The target is a D-xylose-binding periplasmic protein from Pseudomonadota, possibly just one domain of it.

Target sequence: MSYDRLILNADIDAYISFDNEKVGEMQASGVLQAAPKGNYFLLGGAPTDNNAKILREGQMKVLQPAIDKGDIKIVGQQWVKEWNPTEALSIVENALTRNNNKIDGIVASNDATAGGAIQALAAQKLAGKVPISGQDADLAAVKRVIDGTQTMTVYKPLKLIATEAAKLSVQLARNEKPTFSSQYDNGSKKVDTILLTPTPLTKANIDLLEKDGFYTKAQIGGQ

The starting design is a 63-residue minibinder: MDFEEEAEVFLRVFRIVAREMDEQFGRPKSFKELEEFIKQFILLFRALREIFEEERRERKRRR

The site takes in the target's helical stretch from Leu158 to Arg174, the strand from Arg5 to Asn9, and nearby loop residues. All structures and outcomes here are model predictions rather than experimental results. Mutations are always in the binder, and the residues they contact belong to the target.

Q: The starting design cannot be placed on the target with confidence, so Val13, in its first helix, has no known partners. Does V13A favour binding or disfavour it?

A: It greatly favours it, by prediction, and this design becomes the current lead. Ala13 nestles against the target's Ser169 and Val170. A lone methyl group probably lets the helices approach more closely than branched valine allows.

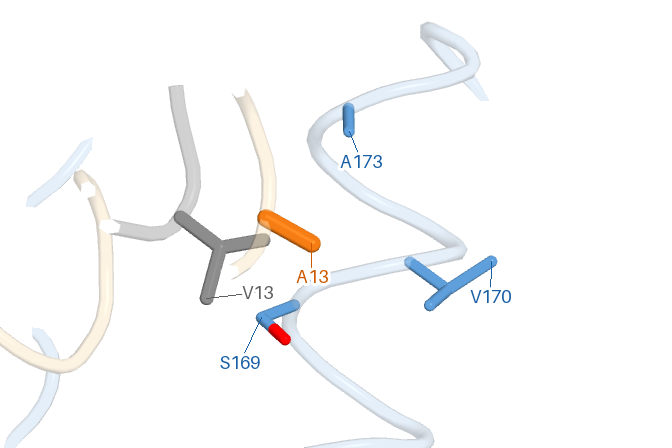
V13A beside the target's Ser169, Val170 and Ala173, with the old side chain gray, the new one orange and target residues blue. These views use one predicted model apiece and draw its polar contacts as dashes; the text goes by what most predictions agree on, which may be fewer bonds.

Q: In the first helix, Ile16 rests on the target's Leu172 and Ala173, and Glu20 on Leu8 and Asn9. Can you tell me if I16V/E20D compromises binding?

A: Yes, predicted binding is compromised. The binder shifts: Val16 now meets the target's Ala14, Ala165 and Leu168, Asp20 meets Ser17 and Ile161, and Ala13 leaves Ser169. The shorter side chains may not hold the earlier pose, though neither is tested alone.

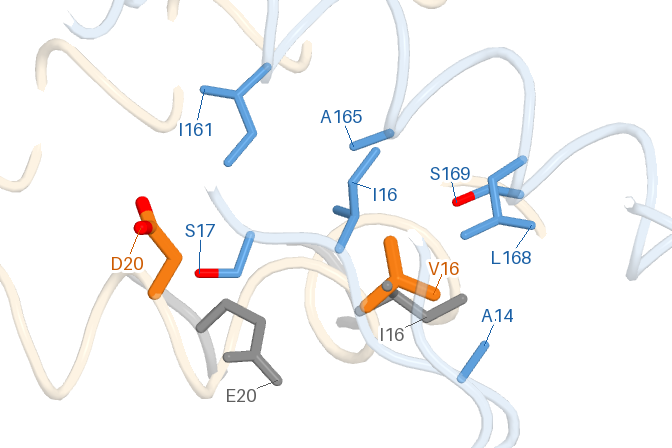
I16V/E20D near the target's Ala14, Ser17, Ile161, Ala165 and Leu168, with the old binder overlaid on the new pose.

Q: Val9 in the first helix touches the target's Arg174. In the second, Glu36 has no steady partner and Ile51 lies against Ala166 and Lys167. How does V9P/E36D/I51Y alter the interaction?

A: The predicted interaction is sharply diminished, and the binder can no longer be placed reliably. Proline could disrupt the first helix, or tyrosine could crowd the target's, but the blame cannot be divided.

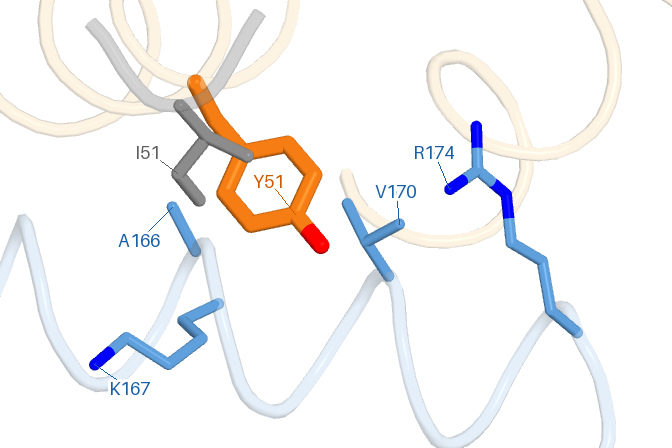
I51Y with the target's Ala166, Lys167, Val170 and Arg174.

Q: Gln24 in the first helix hydrogen-bonds to the backbone of the target's Ile7, while Leu48 and Phe52 in the second touch Ala166 and Val170, respectively. Is binding impaired by Q24N/L48F/F52Y?

A: Yes, it is predicted to be impaired. Asn24 only grazes Ile7, Phe48 spreads across Ala166 and Val170, and Tyr52 has no lasting contact. The ring at 48 may be too bulky between the helices, though either companion could contribute.

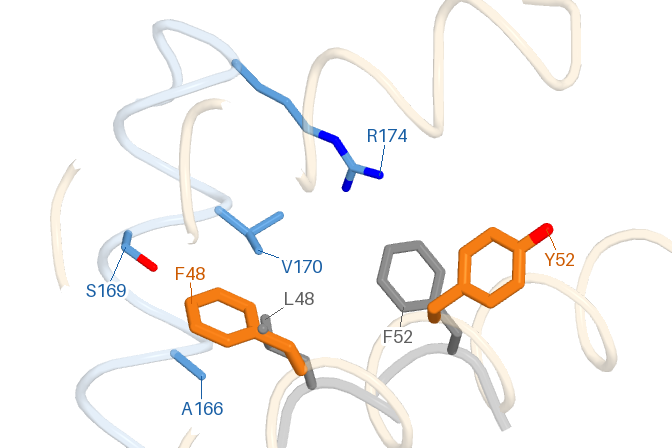
L48F and F52Y beside the target's Ala166, Ser169, Val170 and Arg174.

Q: Ala13 sits against the target's Ser169 and Val170, Gln24 bonds to Ile7, and Leu48 touches Ala166. Does A13S/Q24A/L48F favour binding or disfavour it?

A: It strongly disfavours it in the model. Ser13 adds a hydrogen bond to the Ser169 backbone, Ala24 loses touch with the target, and Phe48 again reaches Val170, which the binder's Phe52 leaves. Burying a hydroxyl may cost more than its bond repays. L48F is also suspect, having appeared in both this design and the last.

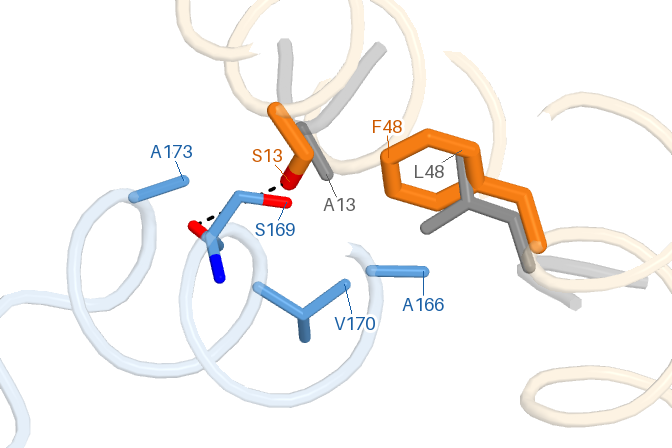
A13S and L48F with the target's Ala166, Ser169, Val170 and Ala173.

Q: Phe25 in the first helix leans on the target's Tyr3, and Leu44 in the second on Ala166. Can you tell me if F25L/L44I compromises binding?

A: It doesn't; it strengthens predicted binding, and both mutations join the current lead. Leu25 makes no steady contact, but the binder's Phe37 picks up Tyr3. Ile44 covers Ala162, Ala165 and Ala166. Isoleucine's shape plausibly suits this low, nonpolar patch, although the two mutations share the credit.

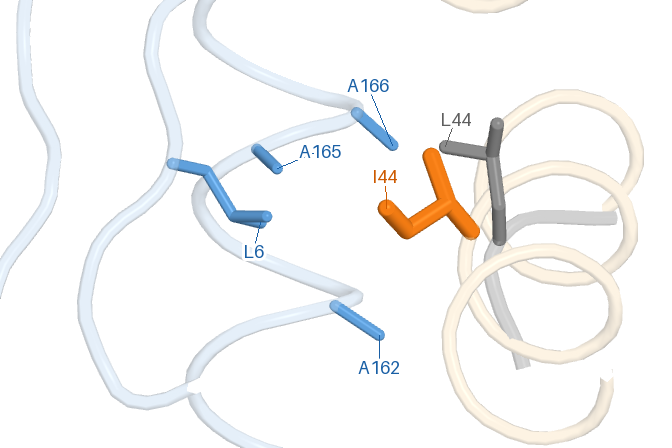
L44I with the target's Leu6, Ala162, Ala165 and Ala166.

Q: Val9 rests against the target's Arg174. How does V9I alter the interaction?

A: The modelled interaction is diminished. Ile9 still touches Arg174, while elsewhere the binder's Ile16 loses Ala10, Phe37 loses Tyr3 and Ile44 loses Ala165. The extra carbon finds no new partner, but the contacts don't show why those distant losses follow.

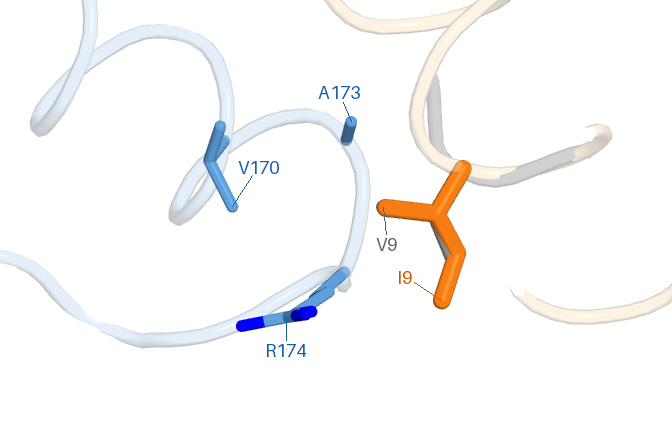
V9I beside the target's Val170, Ala173 and Arg174.

Q: Arg49, in the second helix, has no regular contact with the target. Is binding impaired by R49A?

A: No, predicted binding is about the same, and the current lead stays. Ala49 is also clear of the target, which probably explains the tolerance. The pose does shift, bringing the binder's Ile16 and Glu20 toward the target's first few residues.

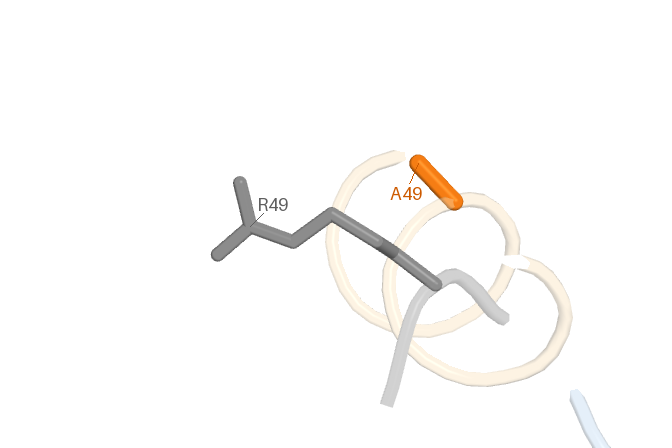
R49A, with no target residue near enough to draw.

Q: Ile51 spans the target's Ala166, Lys167 and Val170. Does I51L favour binding or disfavour it?

A: Neither, the model suggests, so it is not kept. Leu51 holds Ala166 and Lys167 but lets go of Val170, as does the binder's Phe52. A similarly sized aliphatic side chain seems to serve about as well here.

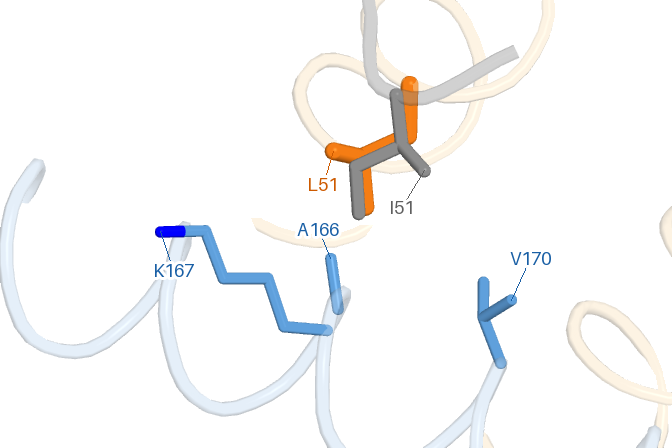
I51L against the target's Ala166, Lys167 and Val170.

Q: Gln40, in the second helix, only brushes the target's Tyr3, Leu158, Ile161 and Ala162. Can you tell me if Q40I compromises binding?

A: Yes, the predicted loss is large. Ile40 makes firmer contact with Tyr3 and Leu158, but the binder's Ile51 slips off Val170. A nonpolar residue would seem to suit these surroundings, so the trouble may be shape: isoleucine branches right beside the backbone and could nudge the helix out of position.

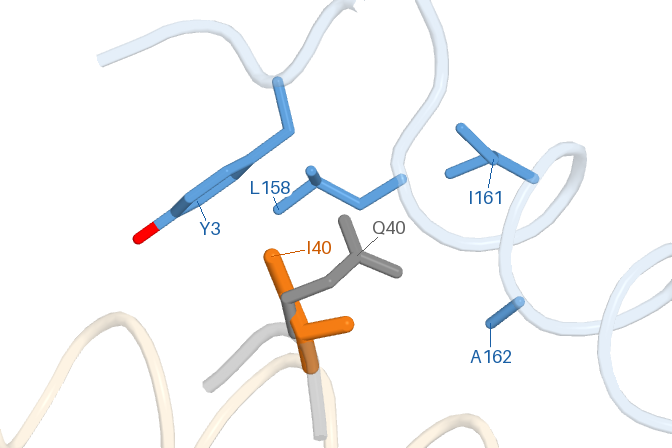
Q40I among the target's Tyr3, Leu158, Ile161 and Ala162.

Q: Pro28, in the binder's connecting loop, skims the target's Met1 and Tyr3. Gln40 has its light contacts around Leu158, and Glu55 in the second helix forms a salt bridge with Arg174. How does P28A/Q40L/E55R alter the interaction?

A: The predicted interaction is enhanced, and all three mutations enter the current lead. Ala28 has no steady partner, while Leu40 settles among Leu6, Leu158 and Ala162. Arg55 lies against Arg174 despite their like charges. The binder's Gln24 gains a hydrogen bond to the Arg5 backbone, and Glu36 gains one to Ser2.

Leucine branches farther out than isoleucine and may reach this hollow more comfortably. That makes Q40L an appealing explanation, but it is not isolated, and the charge reversal could be either a help or a cost.

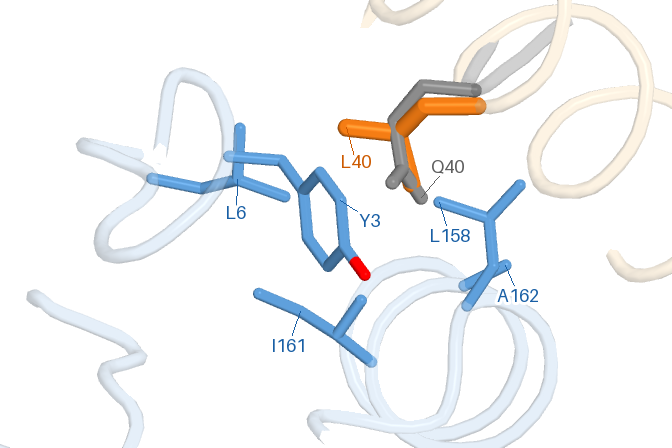
Q40L among the target's Tyr3, Leu6, Leu158, Ile161 and Ala162.

Q: Phe10, in the first helix, has no consistent target contact, and Glu36 hydrogen-bonds to the target's Ser2. Is binding impaired by F10Y/E36A?

A: Yes, the model says it is. Neither new residue engages the target. Losing the Ser2 bond with nothing in its place may matter, or tyrosine's hydroxyl may disturb the binder's own packing.

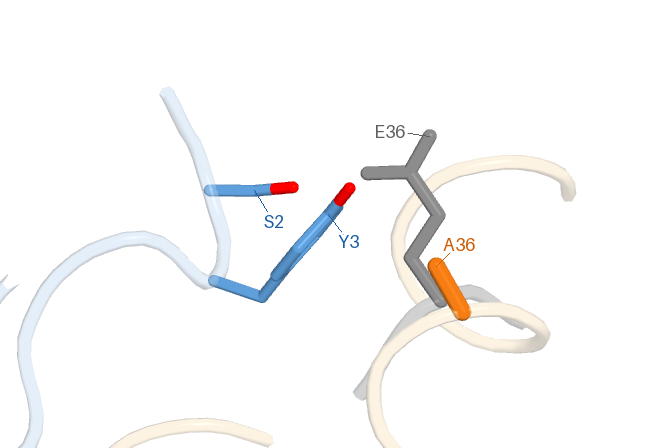
E36A near the target's Ser2 and Tyr3.

Q: Val9 touches the target's Arg174, while Ala18, also in the first helix, has no steady partner. Does V9I/A18G favour binding or disfavour it?

A: Neither, by prediction, and the current lead stands. Ile9 keeps Arg174 and Gly18 stays out of the interface. V9I alone hurt an earlier lead, so its cost seems to depend on context.

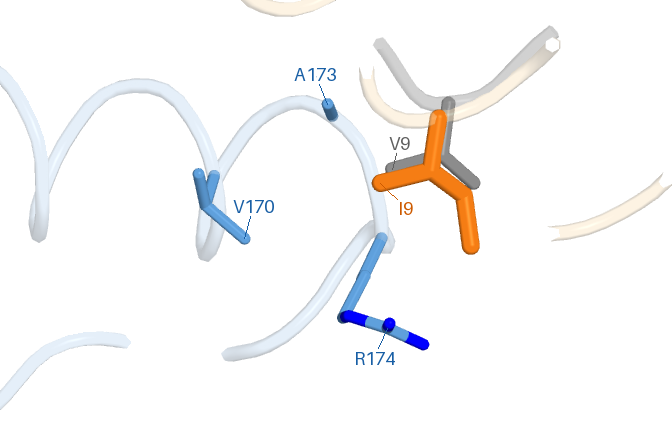
V9I with the target's Val170, Ala173 and Arg174.

Q: Gln24 hydrogen-bonds to the backbone of the target's Arg5. Can you tell me if Q24A compromises binding?

A: No, predicted binding is essentially intact, though the mutation is not kept. Ala24 gives up the bond, which perhaps adds little because water can replace it. This points to A13S or L48F in the earlier A13S/Q24A/L48F loss, although that design had a different background.

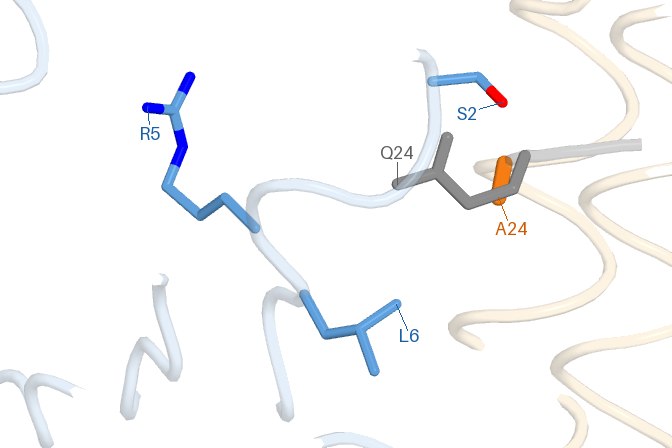
Q24A near the target's Ser2, Arg5 and Leu6.

Q: Glu20 lies along the target's Leu6, Ile7 and Leu8 and hydrogen-bonds to the Ile7 backbone. Arg62, at the end of the second helix, has no stable contact. How does E20S/R62A alter the interaction?

A: It leaves the modelled interaction much as it was, so the current lead remains. Ser20 keeps the hydrogen bond, the binder's Gln24 picks up Leu6, and Ala62 stays clear. Glutamate's length and charge appear dispensable at 20.

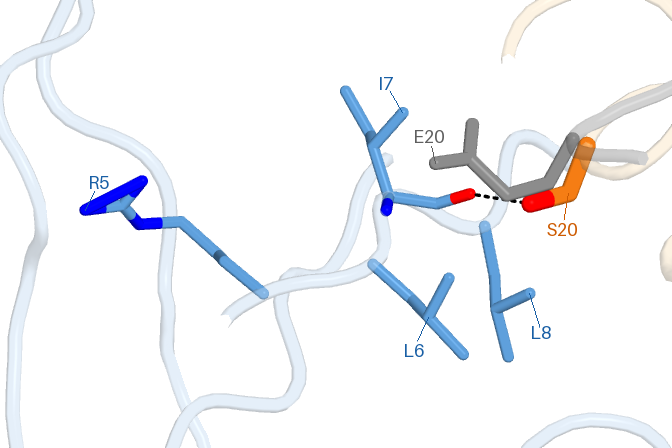
E20S beside the target's Arg5, Leu6, Ile7 and Leu8.

Q: Glu20 bonds to the target's Ile7 and Glu36 to its Ser2. Is binding impaired by E20M/E36Y?

A: No, it is predicted to stay about level, and neither mutation is kept. Met20 reaches Asn9 and Ala10, and Tyr36 rests on Leu158. Both hydrogen bonds go, as does the one from the binder's Gln24 to Arg5. New nonpolar contact may make up for them.

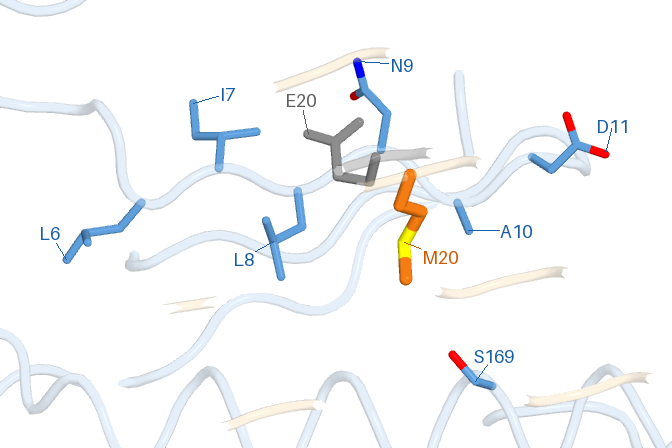
E20M alongside the target's stretch from Leu6 to Asp11 and its Ser169.

The best design overall carries V13A/F25L/P28A/Q40L/L44I/E55R. It has a confidently modelled interface and is predicted to bind far better than the start.

Final sequence: MDFEEEAEVFLRAFRIVAREMDEQLGRAKSFKELEEFIKLFILIFRALREIFEERRRERKRRR

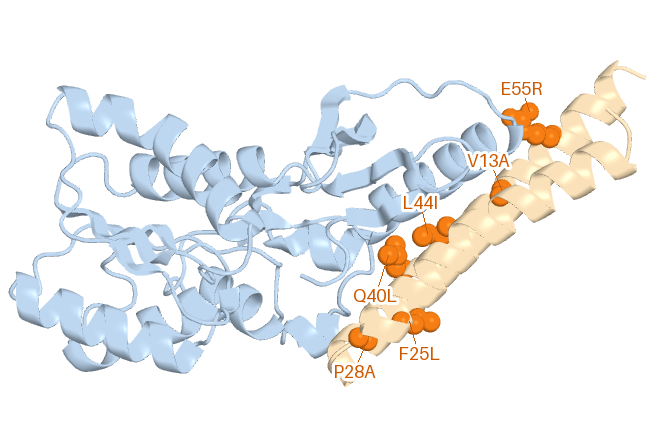
The final complex, with the target pale blue, the binder pale orange and side chains that differ from the start as orange spheres.

So what does this target want? The predictions favour two helices that fit closely around its alanine-rich helical face. The clearest preference is for a small side chain at binder position 13, where alanine meets the target's Ser169 and Val170. Beside it, Ile16 covers Leu8, Ala10, Leu172 and Ala173. The second helix supplies an aliphatic ridge: Leu40 at the target's Leu6, Leu158 and Ala162, Ile44 over Ala162, Ala165 and Ala166, Leu48 on Ala166, and isoleucine or leucine at 51 by Lys167.

The edges look more forgiving. Binder position 20 accepts glutamate, serine or methionine, 24 can do without its hydrogen bond, and 36 seems to prefer a side chain that reaches the target. The final model also has salt bridges from the binder's Glu6 to Arg174 and Lys32 to Asp138, though neither is tested.

The predictions most clearly warn against valine at 13 and isoleucine at 40, and isoleucine at 9 offers no gain. Proline at 9, serine at 13, shortening 16 and 20 together, and aromatic rings at 48 or 51 also look risky, with the caveat that each comes with other mutations.